# An antibody Fv against MSS4, swap by swap

The starting design is an antibody Fv that rests both of its chains against the guanine nucleotide exchange factor MSS4. Every structure and binding outcome here is a computer prediction, and none has been measured.

Starting design: VH: QVQLQESGPGLVKPSQTLSLTCSFSGFSYSISSKPLGWIRQPSGKGLEWLAYIRYKGKTNYNPSLKSRLTISKDTSKNQVSLKITSVTAADTAVYFCARIKGNSILYWGQGTLVTVSS VL: DIQMTQSTSSLSASVGDRVTITCRASQRIDNDVAWYQQKPGKAVKLLIYYADDLLSGVPSRFSGSGSGTDYTLTISSLQQEDFATYFCQQREDLDSTFGQGTKLEIK

Target: MAAIKATQQNGSVHGITNGEGRNLFDVCCPRCSSIVLKKCSANFTIKQQSLPVYAKKSELTNPTNEFPTDLLDQFWSVNDMYTFENVGFTHDVNSLRYLTCADCELGPIGFQDTNEGPPKVYYVALSRTTHKPSDSTESQ

Folding the sequences together gives this model.
């Protein structure tokens, strides 16, 4: 399942946001389909950020590893780590905490810039996730 | 607030299968799309993770017990269940069900004691 | 397999004290640590997730800290209702392990 690249028009990103810029669909891990964010829980944000290519969490934090990076520009943003359903993170690597899937431990699916804030902001890359319809809104 | 309630047999004989059920209740609460799990605590001992079931139904089991465990979810009844085959006295414990969110347990059940004795 | 060790099994304190409970991982982990409060006859409660994030509704006197192998739970001004057993938990590599618990008792 591939991520959909969004384009913004008239306050809505093509097929992926509602009219308030929130995610229209559940945001899921591309490998195991675990929910990362429930629908309507995050804001679409344009931000330039290079992230390492997909790897295991333990490899991302090894200081002797060098990774190719992708420059990404489309993210879902949230202000509370507990907004995520199934996310893990690394300790800081050059002032970034990488976000990973909590179930399969692969990523980065996103990041936190530890120099940004307060308030803290967490970013999940659209191109590192899949977007799936959800049933009805549910309690935690 | 959601309520988690374990239901189990209380007493099970060795070599039998232990079956546990956890019911989730609350206004419009649904376990659909929620990771769930089971933990146990033998008397006077620490907590031991047993099993969890992920969003899409994929399961993970404690490797030391994997061959004896089965976790399942019934969304129509709002229930998660655990079976442990071939029980021994070592399986005597308080059993907790869990609603898992991220890498933590958001809600725990009250716990139900299961004693394995002849 | 990552072991979590709470070297102190019980700890005596008085209301108003600052209390620190520690948890040590057998190898470096990446802040995937949670803290729980267990009282007899009550459901276990989550207090802290991701090492230092306070669950909504938990009193602000509770805080978490740590990195690498060493993690702590701090209660800044102990209240009567805080006497309980406290457990840490990690889930770094899809398996989950718990510390042995630290019982906090009234002095």
């Amino acid at each position: 399942m591939a991520a959909i690249k969004a384009t913004q028009q008239n306050g809505s990103v093509h097929g992926i946001t509602n009219g308030e810029g929130r995610n229209l669909f559940d945001v899921c891990c591309p490998r195991c389909s675990s929910i990362v964010l429930k629908k309507c829980s995050a804001n679409f944000t344009i931000k330039q950020q290079s992230l390492p290519v997909y790897a295991k969490k333990s490899e991302l934090t090894n200081p002797t590893n060098e990774f190719p990076t992708d420059l990404l520009d489309q993210f879902w943003s949230v202000n509370d780590m507990y907004t995520f359903e199934n996310v893990g993170f690394t300790h800081d690597v050059n002032s970034l905490r990488y976000l990973t899937c909590a179930d399969c431990e692969l990523g980065p699916i996103g990041f936190q810039d530890t120099n940004e804030g307060p308030p803290k902001v967490y970013y999940v890359a659209l191109s590192r996730t899949t977007h799936k319809p959800s049933d009805s809104t549910e309690s935690q | 607030q959601v309520q988690l309630q374990e239901s189990g047999p209380g007493l099970v004989k060795p070599s039998q299968t232990l079956s546990l059920t956890c019911s989730f209740s609350g206004f419009s609460y649904s376990i659909s799309s929620k990771p769930l799990g089971w933990i146990r605590q033998p008397s006077g001992k620490g907590l031991e993770w047993l099993a969890y079931i992920r969003y899409k139904g994929k399961t993970n089991y404690n490797p030391s017990l994997k061959s004896r465990l089965t976790i399942s979810k019934d969304t129509s009844k709002n229930q998660v269940s655990l079976k442990i085959t071939s029980v021994t006295a070592a399986d005597t414990a308080v059993y907790f069900c869990a609603r898992i969110k991220g890498n933590s347990i958001l809600y725990w059940g009250q716990g139900t004691l299961v004693t394995v004795s002849s | 397999d990552i072991q979590m060790t709470q070297s102190t099994s019980s700890l005596s304190a008085s209301v108003g004290d600052r209390v620190t409970i520690t948890c040590r991982a057998s190898q470096r982990i990446d802040n995937d640590v949670a803290w729980y409060q267990q009282k007899p006859g009550k459901a276990v409660k989550l207090l802290i997730y991701y090492a230092d994030d306070l669950l909504s509704g938990v009193p602000s006197r509770f805080s978490g800290s740590g990195s690498g192998t060493d993690y702590t739970l701090t209660i800044s001004s102990l209240q009567q209702e805080d006497f309980a057993t406290y457990f840490c938990q990690q889930r770094e590599d899809l398996d989950s392990t718990f510390g042995q618990g630290t019982k906090l008792e009234i002095k």

Numbering runs sequentially along each chain. Antibody residues are marked heavy or light; the others belong to MSS4.

Heavy Tyr29 and heavy Lys34 hold the target's C-terminal tail, Glu138 to Gln140, while CDR-H3 meets Tyr82 and Glu85. The light chain covers Met81, Tyr82 and Phe89 and forms salt bridges with Lys57 and Lys120. Each mutant is made from, and compared with, the incumbent: the best design so far.

## CDR-H1 and CDR-L3

What does heavy Ser32Gly do?

Prediction: The swap is tolerated, and the incumbent stays. The serine only grazes Glu138 and glycine has no lasting contact, so there is probably little to lose. Heavy Arg54 also slips off Asp103 at no evident cost.

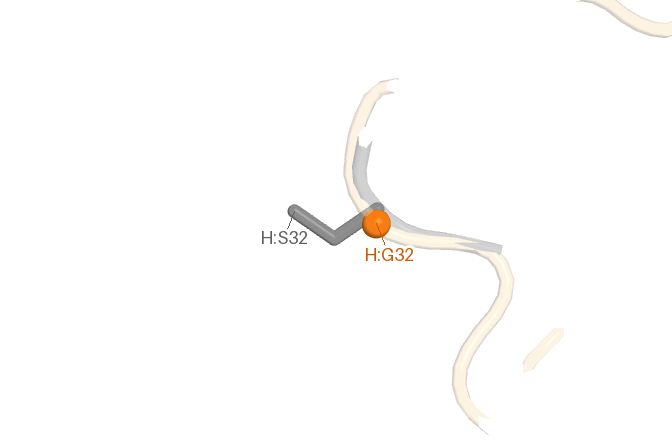
Heavy Ser32Gly, with the old binder laid onto the new pose: old side chains are gray, new ones orange and target residues blue, though none is near enough to draw here. Throughout, dashed lines are the polar contacts of just the one model drawn; the text goes by what most predictions agree on, which may be fewer bonds.

How do heavy Tyr29Leu and light Leu94Ile fare together?

Prediction: The pair is severely damaging and is dropped. In the incumbent, the tyrosine lies against Ser139 and Gln140 and hydrogen-bonds to the Gln140 backbone, while light Leu94 touches Asp103 and bonds through its backbone to Glu105. The mutant cannot be placed reliably on the target, so neither swap can be singled out.

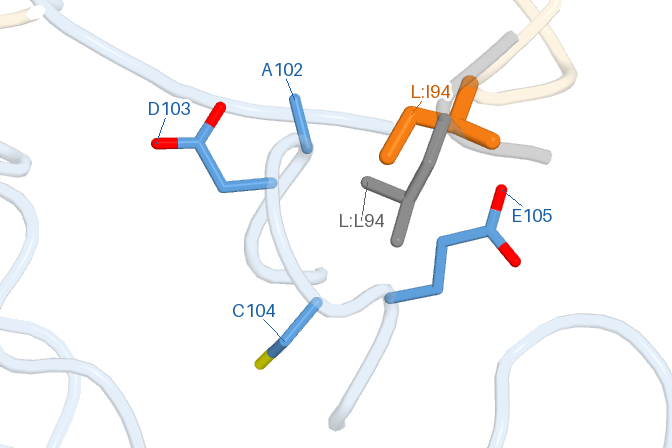
Light Leu94Ile beside target Ala102, Asp103, Cys104 and Glu105.

## The light framework, CDR-L1 and CDR-H2

What follows from light Tyr49Val?

Prediction: The effect is neutral, and tyrosine is retained. This framework residue hydrogen-bonds to Asp80 and rests on Met81 and Tyr82, whereas valine just brushes Met81. CDR-H3 also loses contacts with Tyr82 and Glu85, while light Asp53 gains a hydrogen bond to Tyr122. The contacts do not explain why these losses cost so little.

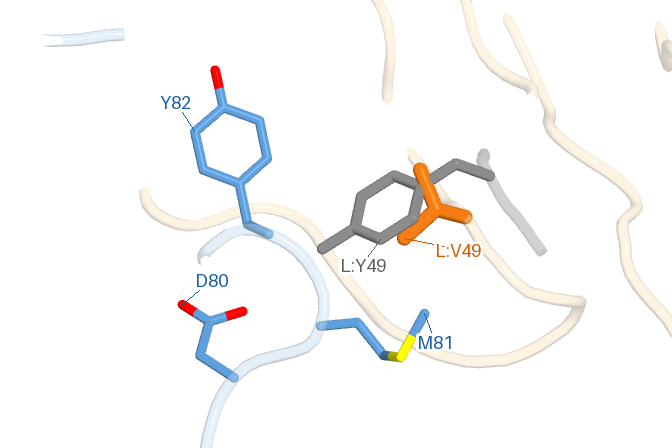
Light Tyr49Val with target Asp80, Met81 and Tyr82.

How about light Asn31Tyr?

Prediction: Tyrosine is tolerated but not adopted. Asparagine sits against Phe89, and the larger ring leans on His91 and Arg97 instead, apparently an even trade.

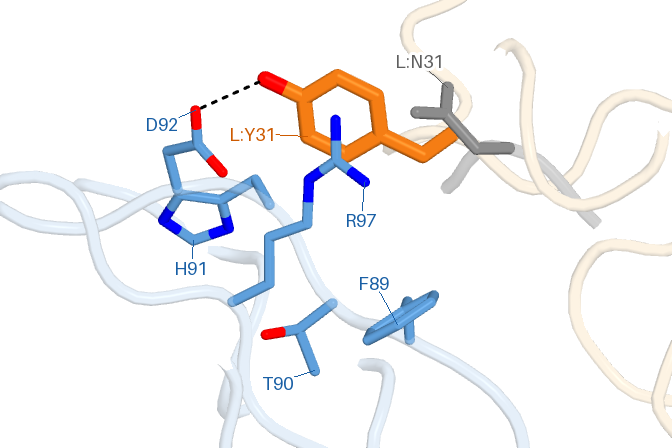
Light Asn31Tyr near target Phe89, His91 and Arg97.

What happens with heavy Tyr52Lys?

Prediction: It makes no real difference, so the incumbent stands. Neither residue keeps a steady hold on MSS4, which may be why a positive charge can replace this CDR-H2 ring.

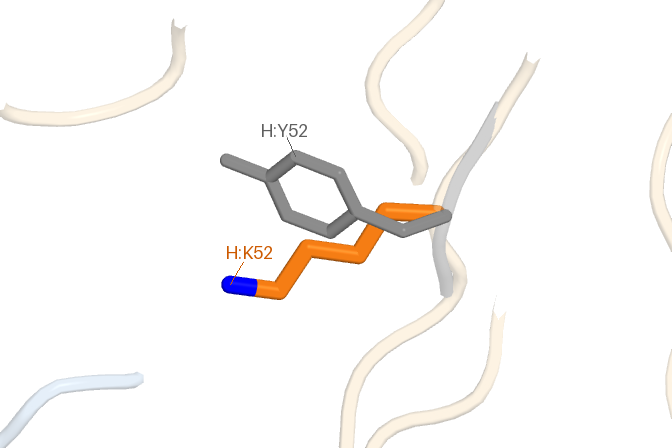
Heavy Tyr52Lys, with the old binder overlaid on the new pose and no target residue close enough to draw.

And light Asp30Glu?

Prediction: The longer acid is tolerated, without displacing the incumbent. Like aspartate, it touches Lys57 and Thr90 and hydrogen-bonds to His91. It adds packing against His91 and a bond to that residue's backbone, gains perhaps offset by the cost of ordering a more flexible side chain.

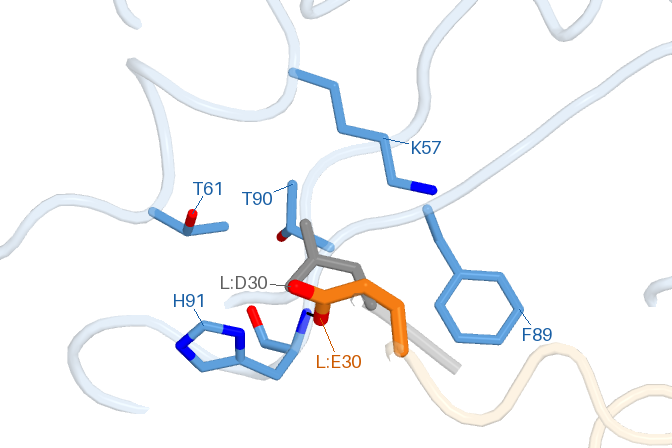
Light Asp30Glu among target Lys57, Thr90 and His91.

## CDR-H3 and the surrounding contacts

What comes of heavy Asn103Tyr?

Prediction: The swap is advantageous, and this mutant becomes the incumbent. Asparagine hardly reaches Gly88 and Ala102, whereas tyrosine settles against both. Such small target residues leave their backbone accessible, which plausibly gives a flat ring somewhere to lie.

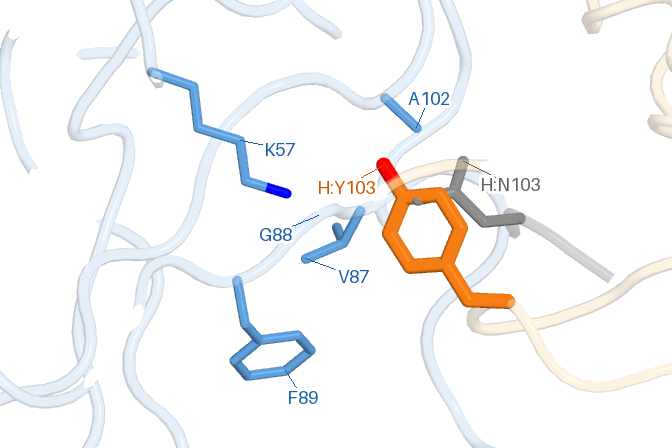
Heavy Asn103Tyr with target Val87, Gly88, Phe89 and Ala102.

What does heavy Tyr29Leu do on its own?

Prediction: It is highly damaging, and tyrosine stays. Leucine keeps neither the packing on Ser139 and Gln140 nor the hydrogen bond to the Gln140 backbone, and heavy Lys34 also leaves Gln140. New contacts elsewhere with Glu85 and Val87 do not compensate. Tyrosine's ring and hydroxyl seem to secure the tail. This swap could account for the earlier pair's result, leaving the effect of light Leu94Ile unknown.

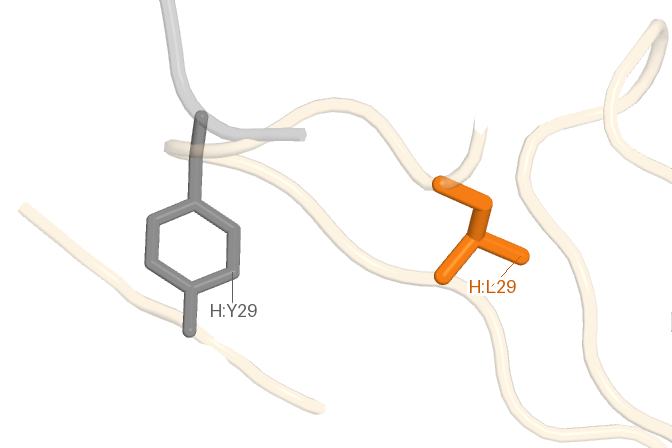
Heavy Tyr29Leu, with the old binder laid onto the new pose and no target residue within drawing range.

How does light Leu55Val fare?

Prediction: Valine is damaging and is set aside. Both residues rest against Tyr82, so no lost partner explains the result. The shorter side chain, branched nearer the backbone, may fit the ring less snugly.

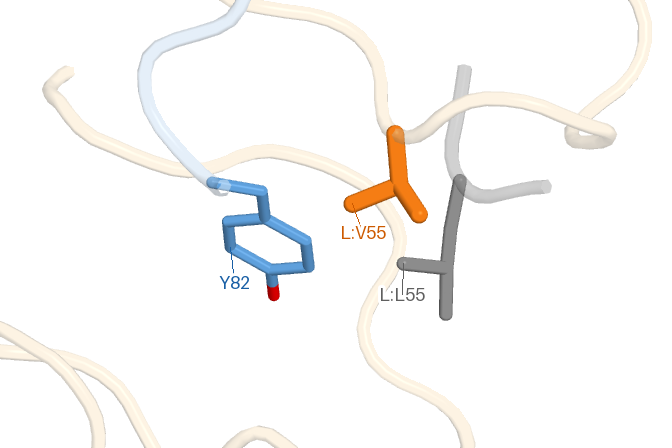
Light Leu55Val next to target Tyr82.

What is the effect of light Glu92Leu?

Prediction: Leucine is advantageous and is carried forward. The glutamate, paired with Lys57 in the starting design, merely skims His91 in the incumbent. Leucine makes only faint contact with Glu105. Elsewhere, heavy Lys101 gains a hydrogen bond to the Phe84 backbone, although heavy Lys56 approaches the similarly charged Lys132. Removing an unpaired acid near Glu105 may help, but the direct contacts offer little explanation.

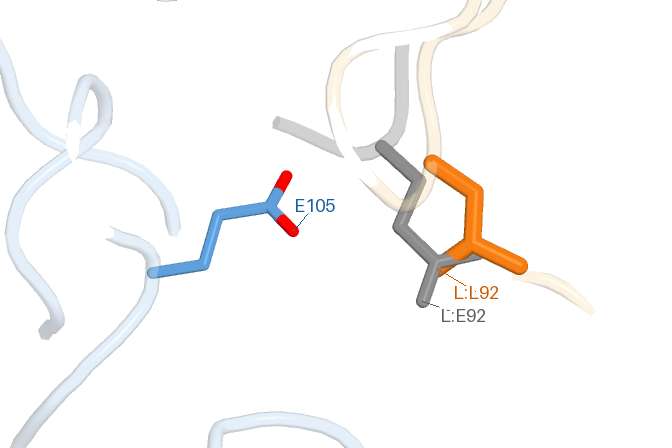
Light Glu92Leu near target Glu105, with the old binder overlaid on the new pose.

## CDR-H1 and CDR-L1

What happens with heavy Pro35Ile?

Prediction: This swap is damaging, so proline remains. Proline lightly touches Asn86 and Asp103; isoleucine presses on Ala102 and Asp103, and the pose shifts. Heavy Tyr29 leaves Gln140 for Asp26, and heavy Lys34 loses its bond to the Ser139 backbone. Extra bulk, or the loss of proline's rigidity, may pull the loop away from the tail.

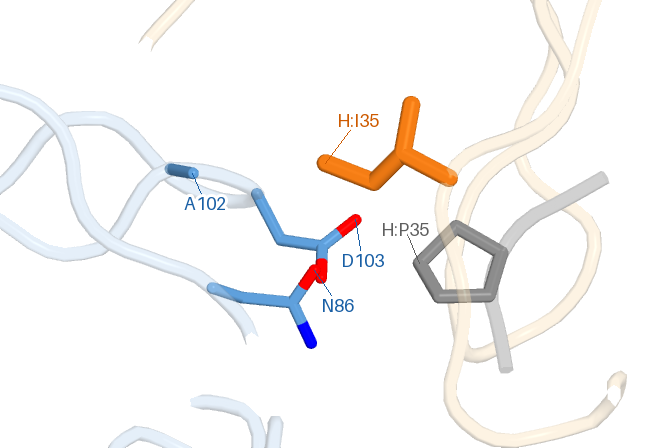
Heavy Pro35Ile beside target Asn86, Ala102 and Asp103.

What do light Asp30Ser and light Asn31Gly do in combination?

Prediction: Together they are damaging, and neither is kept. In the incumbent, the aspartate forms a salt bridge with Lys57, touches Thr90 and hydrogen-bonds to His91. Serine instead bonds to Lys57 and the Phe89 backbone. Glycine gives up asparagine's glancing contacts with Phe89 and Arg97, and light Arg28 no longer lies against His91. A looser hold around His91 or a more flexible loop could be responsible, but the swaps cannot be separated.

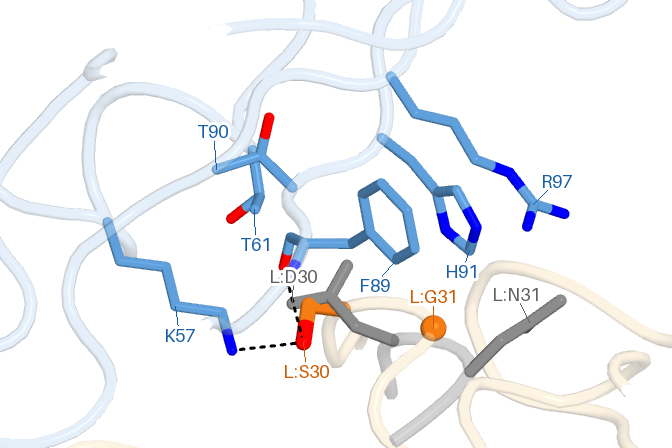
Light Asp30Ser and light Asn31Gly with target Lys57, Phe89, His91 and Arg97.

How about heavy Phe27Ser with heavy Lys34Ser?

Prediction: The combination is strongly damaging and is discarded. Heavy position 27 loses a marginal contact with Ser139. Heavy position 34 gives up its bond to the Ser139 backbone and its contact with Gln140, and only grazes Glu85. The pose shifts and heavy Tyr29 comes off the tail. Releasing the tail is a likely cause, though each swap's share is unknown.

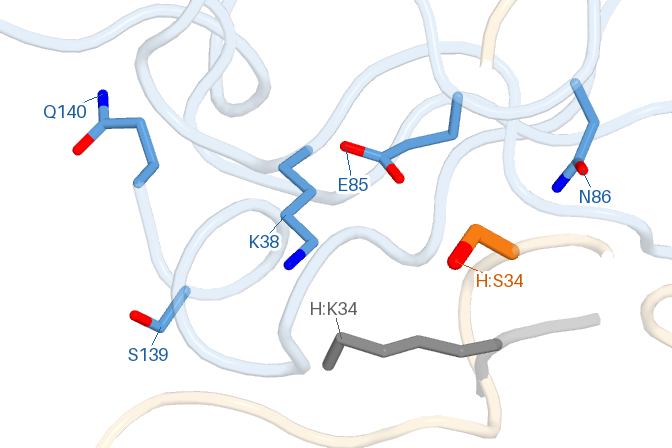
Heavy Lys34Ser near target Glu85, Ser139 and Gln140.

What comes of heavy Ser33Arg with light Asp32Asn?

Prediction: The pair is advantageous, and both swaps enter the incumbent. Where serine scarcely meets Ile35, arginine reaches Asp26 and forms a salt bridge. Light position 32 loses its salt bridge with Lys57 and its bond to the Phe89 backbone, retaining slight contact with Phe89 and Thr90. Meanwhile, heavy Tyr103 trades a hydrogen bond to Lys57 for one to the Ala102 backbone, and CDR-L1 gains contacts with His91. The new charge pair is a plausible contributor, but neither swap is tested alone.

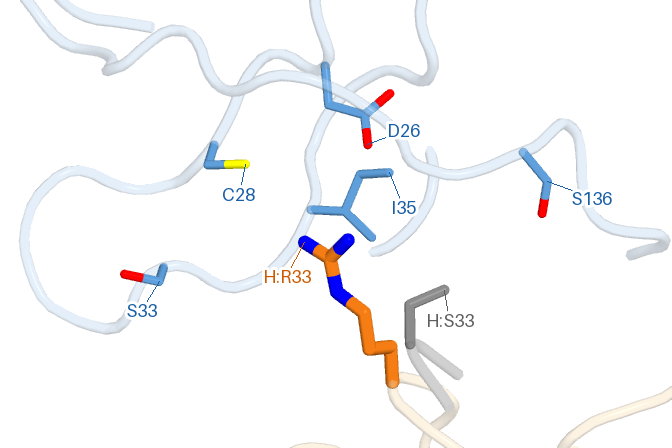
Heavy Ser33Arg with target Asp26, Ser33 and Ile35.

## CDR-H2 and CDR-L3

How do heavy Arg54Ala and heavy Lys58Arg fare?

Prediction: They are tolerated as a pair, and the incumbent is unchanged. Alanine still touches Asp103 but loses arginine's hydrogen bond to its backbone. Heavy position 58 goes from no lasting contact to brushing Asp103, and heavy Tyr52 gains a hydrogen bond to the same residue, possibly making up the loss.

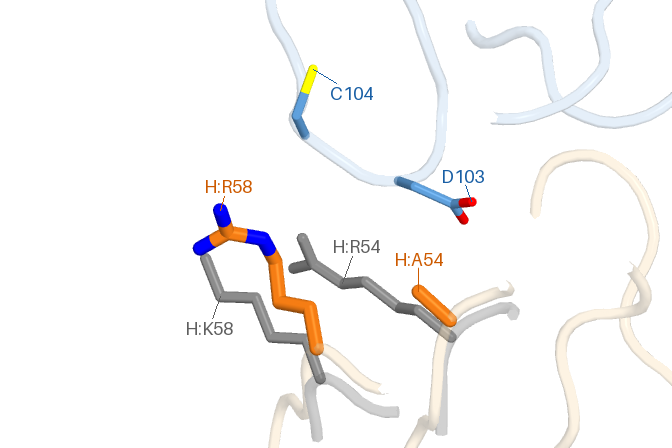
Heavy Arg54Ala and heavy Lys58Arg beside target Asp103 and Cys104.

What does light Arg91Tyr do?

Prediction: The swap is neutral and is not taken up. Arginine skims Met81, Val87 and Phe89, and tyrosine skims only Met81. Gains elsewhere at Tyr82 and Gln112 may balance losses at His91.

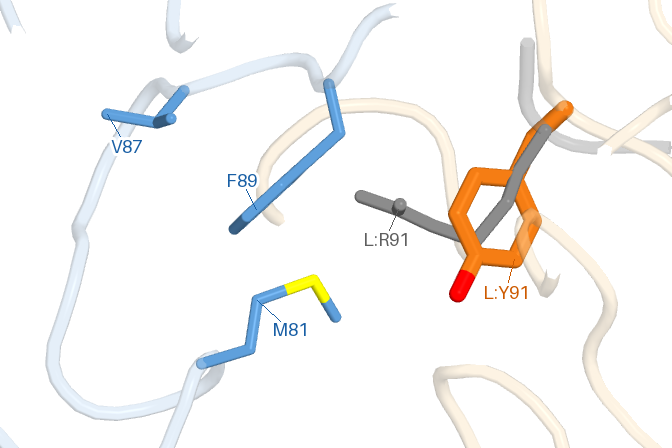
Light Arg91Tyr near target Met81, Val87 and Phe89.

## The whole interface

The best design carries heavy Ser33Arg, heavy Asn103Tyr, light Asp32Asn and light Glu92Leu. Its predicted binding is far better than that of the starting design, and its interface is modelled with confidence.

Final design: VH: QVQLQESGPGLVKPSQTLSLTCSFSGFSYSISRKPLGWIRQPSGKGLEWLAYIRYKGKTNYNPSLKSRLTISKDTSKNQVSLKITSVTAADTAVYFCARIKGYSILYWGQGTLVTVSS VL: DIQMTQSTSSLSASVGDRVTITCRASQRIDNNVAWYQQKPGKAVKLLIYYADDLLSGVPSRFSGSGSGTDYTLTISSLQQEDFATYFCQQRLDLDSTFGQGTKLEIK

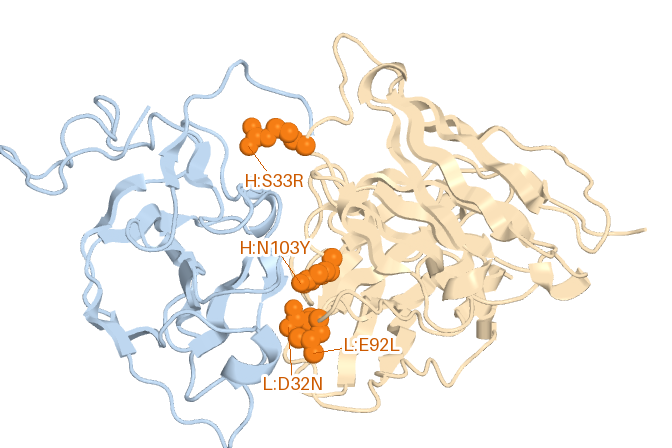
The final complex, with MSS4 pale blue, the antibody pale orange and side chains that differ from the start as orange spheres.

What does MSS4 want from a binder?

The predictions favor a steady hold on the target's tail, with tyrosine at heavy 29 against Ser139 and Gln140, proline at heavy 35 and probably lysine at heavy 34. They also favor a tyrosine ring at heavy 103 over Gly88 and Ala102, leucine over valine at light 55 against Tyr82, and leucine over glutamate at light 92. Arginine at heavy 33, facing Asp26, is favored in company with asparagine at light 32.

The modelled interface also pairs heavy Arg99 with Glu85, light Tyr50 with Met81 and Phe89, and the CDR-L2 aspartates with Lys120, though no mutant tests these positions. Light 49, light 91 and heavy 52 each accept a quite different side chain.

The predictions disfavor shrinking light 30 and 31 together, although each tolerates a larger residue. Above all, they disfavor CDR-H1 swaps that draw heavy Tyr29 off Gln140, even when new contacts form elsewhere.